# An antibody interface on ribosomal protein uL23

The surface this antibody Fv covers brings together helical side chains, a short lysine-bearing strand, nearby loops and the C-terminal tail of its target, large ribosomal subunit protein uL23 from Planctomycetota. Every structure here is modeled, and every verdict on binding is a prediction drawn from that modeled interface, not a measurement.

Target sequence: MHALYIVKKPLVTEKITYGMNEHNQYAFEVDPRASKTEIKKAVEELYNVKVVGVNTQLRKGKHRRLKYGVVTEPLQKRAIVRLAEGSTIELF

Starting antibody: VH: QVQLQESGPGLVKPSETLSLTCTVSGFMIYLLSWHWVRQAPGKGLEWLGVINLFERTRYNTPFTSRLTISVDTSKNQFSLKLSSVTAADTAVYYCARSISRHFDHWGQGTLVTVSS VL: EIVLTQSPDFQSVTPKEKVTITCRASQSVGDNLHWYQQKPDQSPKLLIKHTSKLASGIPSRFSGSGSGTDFTLTINSLEAEDAATYYCQQSHSSLWTFGQGTKLEIK

The predicted pose of the binder on its target:
Amino acid sequence: MHALYIVKKPLVTEKITYGMNEHNQYAFEVDPRASKTEIKKAVEELYNVKVVGVNTQLRKGKHRRLKYGVVTEPLQKRAIVRLAEGSTIELF
Amino acid sequence: QVQLQESGPGLVKPSETLSLTCTVSGFMIYLLSWHWVRQAPGKGLEWLGVINLFERTRYNTPFTSRLTISVDTSKNQFSLKLSSVTAADTAVYYCARSISRHFDHWGQGTLVTVSS
Amino acid sequence: EIVLTQSPDFQSVTPKEKVTITCRASQSVGDNLHWYQQKPDQSPKLLIKHTSKLASGIPSRFSGSGSGTDFTLTINSLEAEDAATYYCQQSHSSLWTFGQGTKLEIK
């Protein structure tokens, strides 16, 4: 699976920002079908870094309130990747 | 393949705001970091700032009060606004992509002249 | 701010000769030192990333070396199309900077 189809977008929350600062960890929304091995390779190719760990979780879709009803968003897969010491993705 | 293209007015009056847009094709803008770099005529390259994959910005010190970099992910574009321009802001402006802390793709550059 | 100082500012060289350009950083930049080529009226192009790694599509006559504060770009056998201005760039600090440039011309 091509790296551009695996890594969908970076995720930023207070908890994720803490992990980036303290543990060299980065979070991404990824294709639900992607394996940890595919995610590792995709992140290494996209960002030219060395990944030493990948954790994934499937998240149920949020309910969105519309004018005439409620819609459940698609299943989301989140990946938490930890980079080798000395490897970084640009932060600010 | 990835392509970057700057667009915007080539002439800006002193004290006004210089506004440029970089259109990115062949790559999703929210996956990497995006920079503005300028080059005054006959001079070297000057890094202006960056917007990263988390939409956080950092600006070079002389520009912190005047520079805004923003992104529109729906249009796959990022933009520069530089307020209160003077003749010293006359330059070729480049947009560029960074990966692993180096620039791997550059736009063609656009000349912006600040003149009355 | 990390200042990058290139040497020489200008060099006129004969084709097929070896060319060496240096870049000195005001403080250590680790391996976060990169080299770009800019031909007249063109955008910069990446040559060398992370001190010594050749960028994709760049001829093997280009090489980079160094560490810490002292870095070198080498063109092993100069070709006519290598006439250009060369810049080093550091990304070690949060404020990225370029060297002042080295212009190469063909004799």

Numbering runs sequentially along each chain. Antibody residues are marked heavy or light, and unmarked residues belong to the target. Each variant is built on the best design so far, called the reference, and compared with it.

## The heavy-chain loops

What happens with heavy L32->Y + heavy F54->D + heavy R56->T? The variant is predicted to bind more weakly. Originally, heavy L32 rests on Y47, heavy R56 on F92, and heavy F54 on a largely nonpolar patch of P10, V12, M20, Y26 and L91. Aspartate seems a poor match for that patch, but the variant cannot be placed reliably on the target, so its contacts offer no explanation.

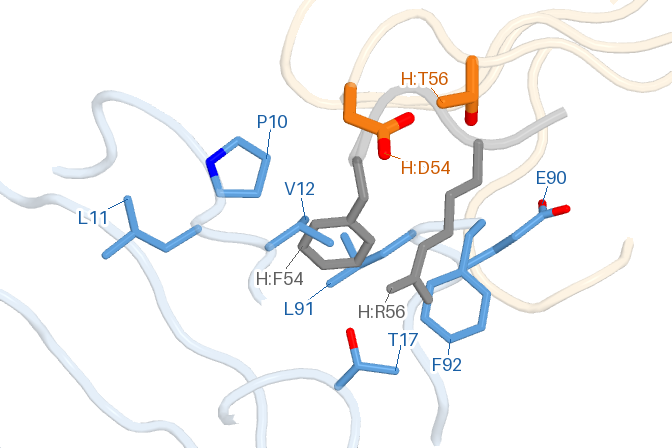
Heavy F54->D + heavy R56->T near P10, V12, L91 and F92, with old side chains gray, new ones orange and target residues blue. These views use one predicted model apiece and draw its polar contacts as dashes; some don't hold up in repeat predictions, and the text doesn't count them.

What does heavy I29->S do in CDR-H1? It brings a large predicted gain and becomes the reference. The isoleucine has no stable target contact, and the serine only grazes K8, but the whole pose shifts. Heavy L31 gains P10 and F28 while losing its backbone hydrogen bond to Y47, heavy F54 reaches K9, and heavy L53 leaves P10 and I89. The benefit probably comes from this reseating.

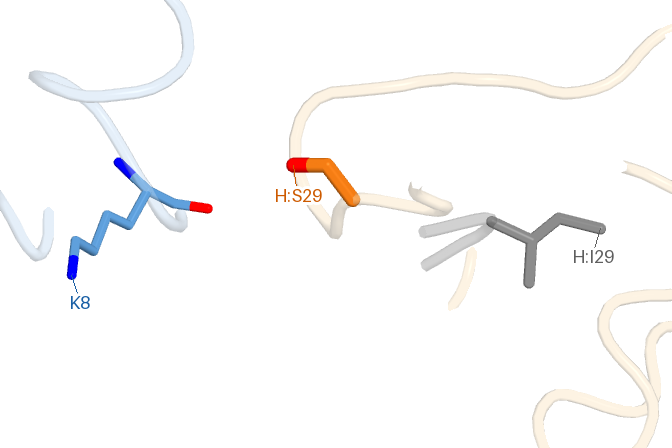
Heavy I29->S beside K8, with the old antibody superimposed on the new pose.

How does heavy R56->I + heavy R101->H + light D31->S fare? Predicted affinity falls. Heavy I56 still lies against F92, and heavy H101 settles on E90, which the arginine only brushed. However, light S31 lacks the aspartate's hydrogen bond to N48, heavy V50 and heavy R58 leave F92, and heavy F54 trades K9 for F92. Any of the three replacements could be responsible.

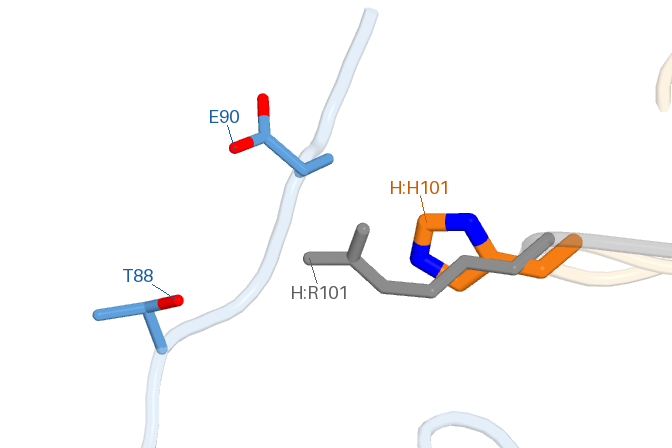
Heavy R101->H beside T88 and E90.

## Around the target's tail

What follows from light S91->K in CDR-L3? This variant is predicted to bind more tightly and is carried forward. Where serine makes no lasting contact, lysine forms a salt bridge with E90, donates a hydrogen bond to the F92 backbone and lies against that residue. A long, positively charged side chain appears well suited to reaching this acidic end of the target.

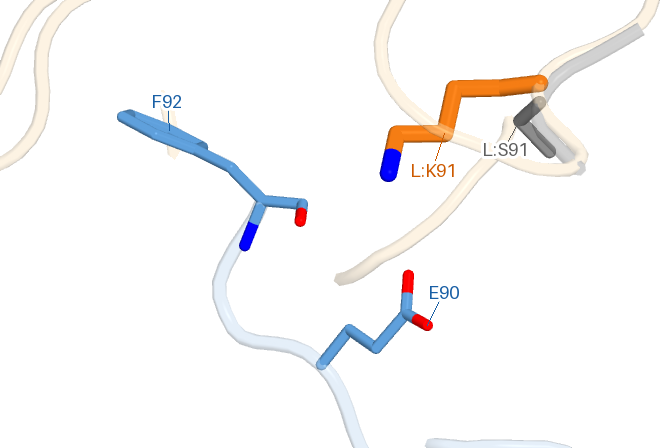
Light S91->K with E90 and F92.

Does heavy V50->I, in CDR-H2, make a difference? Predicted affinity hardly moves, so valine stays. Both branched side chains sit against F92. Neither the extra carbon nor a new hydrogen bond from heavy R101 to T88 yields a clear net benefit.

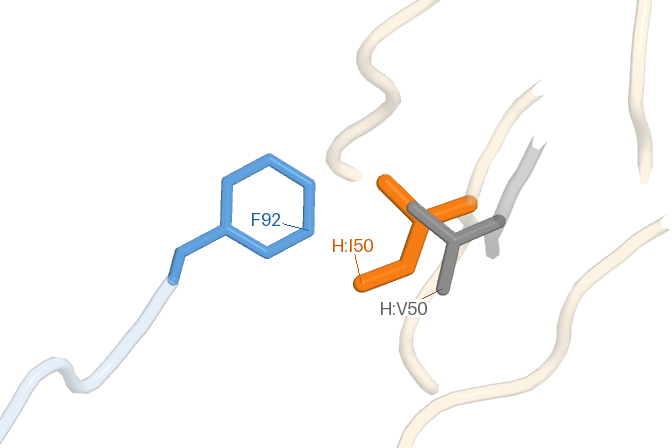
Heavy V50->I next to F92.

## The strand and its neighbors

Where does heavy L31->V + light S93->R + light S94->L lead? To a predicted gain, and all three replacements enter the reference. Heavy L31 touches L4, V7, K8, K9, P10 and F28, whereas the smaller valine keeps only V7 and P10. Light R93 skims E90, as the serine did, and now F92 too. Light position 94 has no steady contact either way. Valine may fit more comfortably beside the strand, but the contacts do not explain the gain or single out its source.

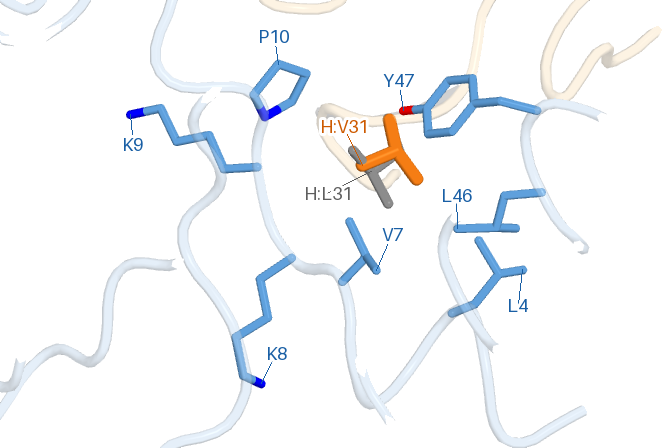
Heavy L31->V among L4, V7, K8, K9 and P10.

What if one positive side chain replaces another, as in heavy R56->K? The model finds binding about as likely as before, and arginine remains. In the current reference the arginine leans on L91, while lysine leans on F92. Either long side chain seems able to lie along the hydrophobic tail.

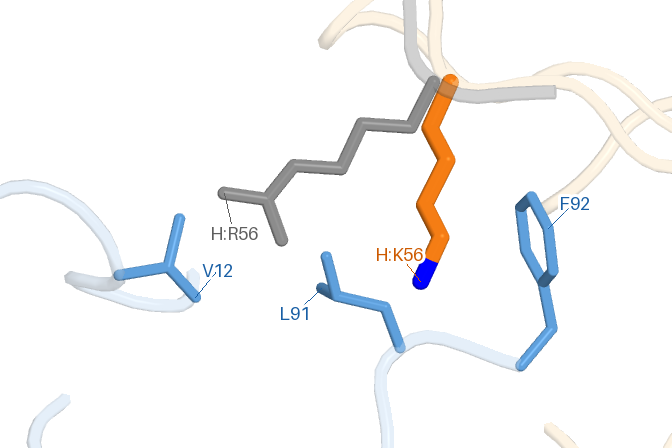
Heavy R56->K near V12, L91 and F92.

How does the interface take heavy F54->D + heavy I99->F + light D31->W? The combination is computed to be strongly unfavorable. Heavy F99 retains L46 and adds L4, but heavy D54 holds none of the ring's contacts with K9, P10, V12 and L91. Light W31 gives up the hydrogen bond to N48, and light W96 comes off F92. Exchanging an aromatic ring for a small charged group at a nonpolar patch is a plausible cost, though it is not isolated here.

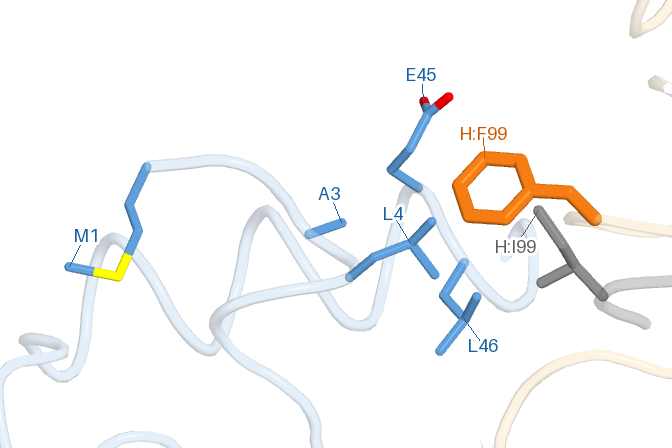
Heavy I99->F near M1, A3, L4, E45 and L46.

And heavy V31->L + heavy E55->G + heavy S100->D? Predicted affinity falls sharply. The restored leucine spreads onto K8, K9 and F28 again, heavy D100 meets Y47 as the serine did, and heavy position 55 remains without a steady partner. Elsewhere, heavy R101 gains a hydrogen bond to T88 and heavy F54 loses V12. Glycine might loosen the loop beside heavy F54, or aspartate might be costly to shield from water. Evidently, touching more of the target is no guarantee of a predicted gain.

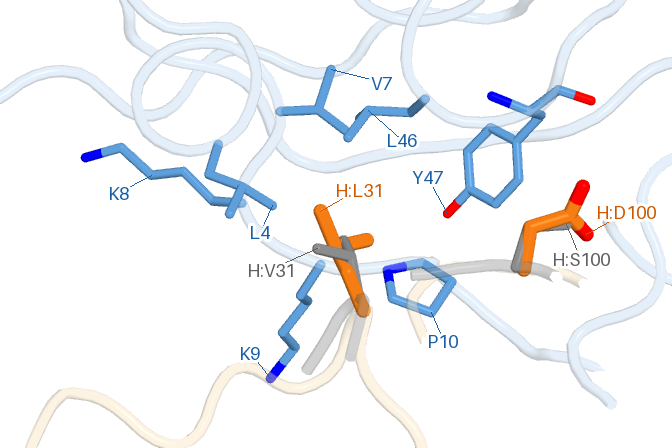
Heavy V31->L + heavy S100->D with V7, K8, K9, P10 and Y47.

## Polar partners at N48 and K9

What comes of light K53->N in CDR-L2? The prediction is essentially unchanged, and the reference keeps lysine. That lysine hydrogen-bonds to N48, while the shorter asparagine finds no lasting partner. The bond seems to be worth little, perhaps because water can satisfy the same groups.

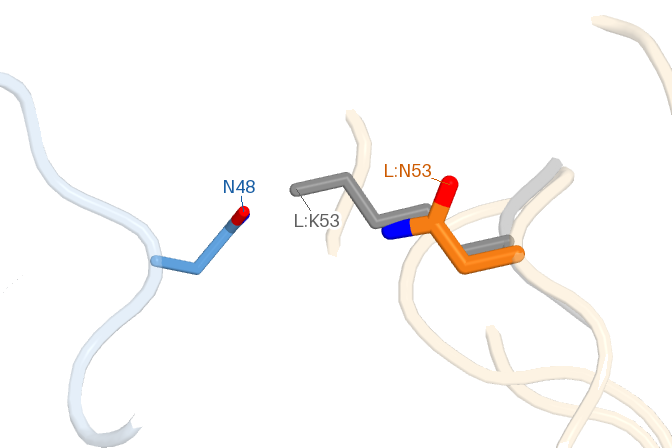
Light K53->N beside N48.

Which way does heavy Y30->R + heavy R58->Q + light D31->I go? By the model, this variant is far less likely to bind. Heavy R30 still lies on K9 but brings like charges together. Heavy Q58 stays against F92 without the arginine's hydrogen bond to its backbone. Light I31 merely grazes N48, and its nonpolar side chain cannot keep the aspartate's hydrogen bond. Light H50 also loses its bond to N48, heavy F54 leaves V12 and light W96 leaves F92, although heavy R101 gains E90. Several losses may be adding up.

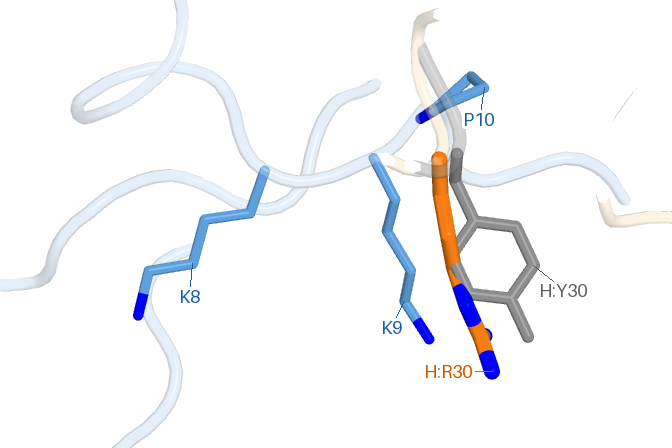
Heavy Y30->R alongside K8, K9 and P10.

What about heavy Y30->Q alone? The result is a predicted loss. Glutamine still contacts K9, yet heavy F54 slips off both K9 and V12. Since glutamine is neutral, charge repulsion cannot be the explanation. The broad tyrosine ring may cover the lysine's carbon chain better and help seat heavy F54, which loses V12 in the arginine-containing variant too.

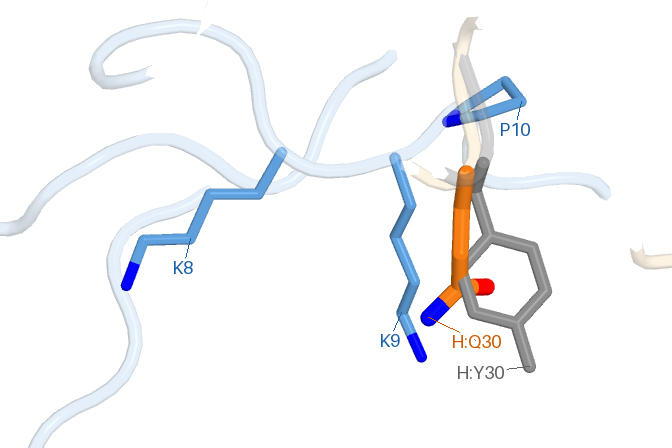
Heavy Y30->Q alongside K8, K9 and P10.

## Along CDR-H2

How does heavy R58->L compare with the reference? It comes out about level in predicted affinity and is not adopted. Leucine keeps the contact with F92 but cannot hydrogen-bond to its backbone, and light K91 loses its salt bridge with E90. Nonpolar contact may compensate, or these polar links may contribute less than their appearance suggests.

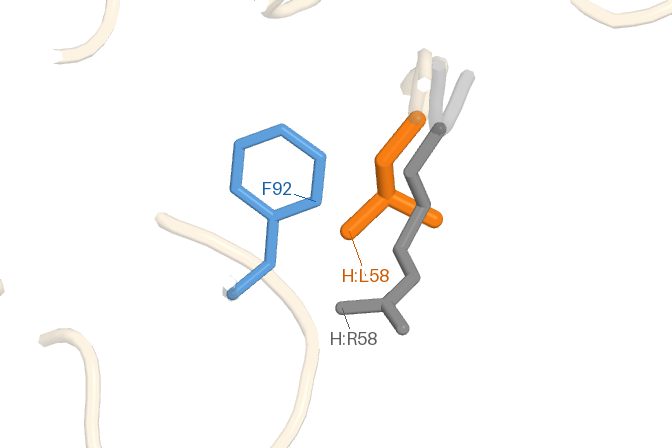
Heavy R58->L next to F92.

One position earlier, what is the effect of heavy T57->A? It is computed to be roughly neutral, so threonine stays. Both residues only skim F92, leaving little for the side chain to do. Light W96 loses its contact with F92 at no evident cost.

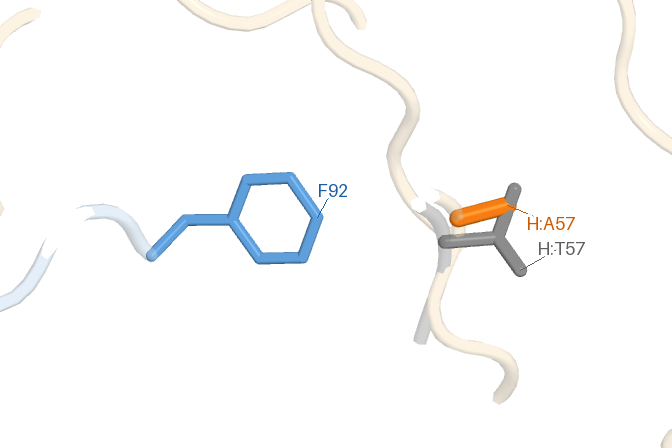
Heavy T57->A near F92.

What does the model make of heavy F54->A? The variant is predicted to bind more weakly. Alanine's methyl group holds none of K9, P10, V12 or L91, and light W96 again leaves F92. Because that last change is tolerated with heavy T57->A, the missing ring is the likelier cause.

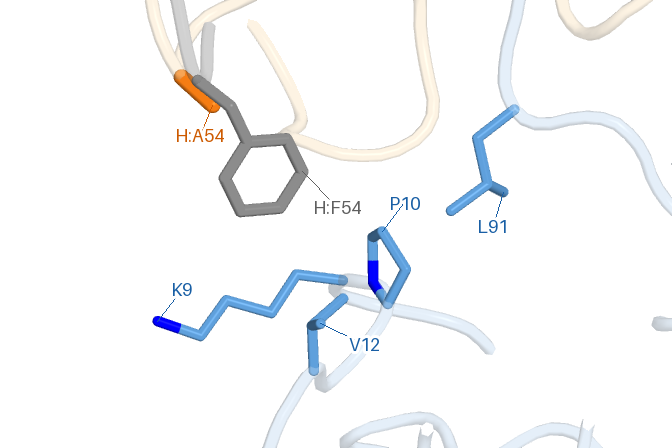
Heavy F54->A with K9, P10, V12 and L91.

## The whole interface

The best design carries heavy I29->S + heavy L31->V + light S91->K + light S93->R + light S94->L. It is predicted to bind far more tightly than the starting antibody, and its interface is modeled with confidence.

Final antibody: VH: QVQLQESGPGLVKPSETLSLTCTVSGFMSYVLSWHWVRQAPGKGLEWLGVINLFERTRYNTPFTSRLTISVDTSKNQFSLKLSSVTAADTAVYYCARSISRHFDHWGQGTLVTVSS VL: EIVLTQSPDFQSVTPKEKVTITCRASQSVGDNLHWYQQKPDQSPKLLIKHTSKLASGIPSRFSGSGSGTDFTLTINSLEAEDAATYYCQQKHRLLWTFGQGTKLEIK

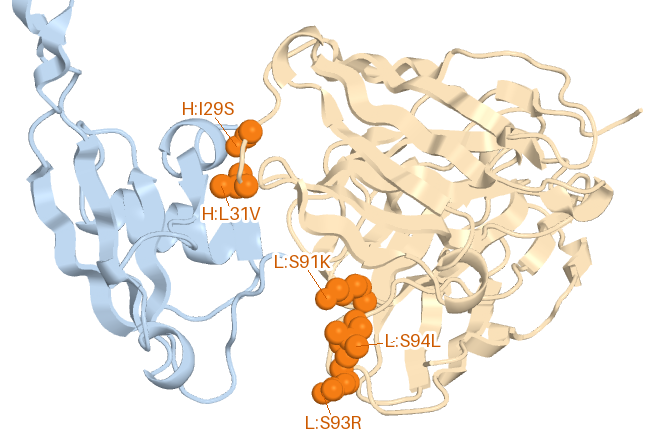
The final complex, with the target pale blue, the antibody pale orange and side chains that differ from the start as orange spheres.

So what does this target want from a binder? Along the strand, the predictions favor aromatic rings: heavy Y30 on K9, and heavy F54 across K9, P10, V12 and L91. They also favor serine over isoleucine at heavy 29, apparently through its effect on the pose. Heavy V31, heavy L32 and heavy I99 supply nonpolar cover for V7, L4 and L46, although the valine is supported only as part of a group.

At the tail, the predictions favor lysine at light 91, reaching E90 and F92. Side chains with nonpolar surface surround F92, with some latitude at heavy 50, 56 and 58. At N48, light D31 and light H50 provide hydrogen bonds, while the one from light K53 appears dispensable.

The predictions argue against giving up the ring at heavy 30 or heavy 54 for a small or polar side chain. More tentatively, they discourage replacing light D31, since every variant that does so shows a predicted loss, though always alongside other replacements.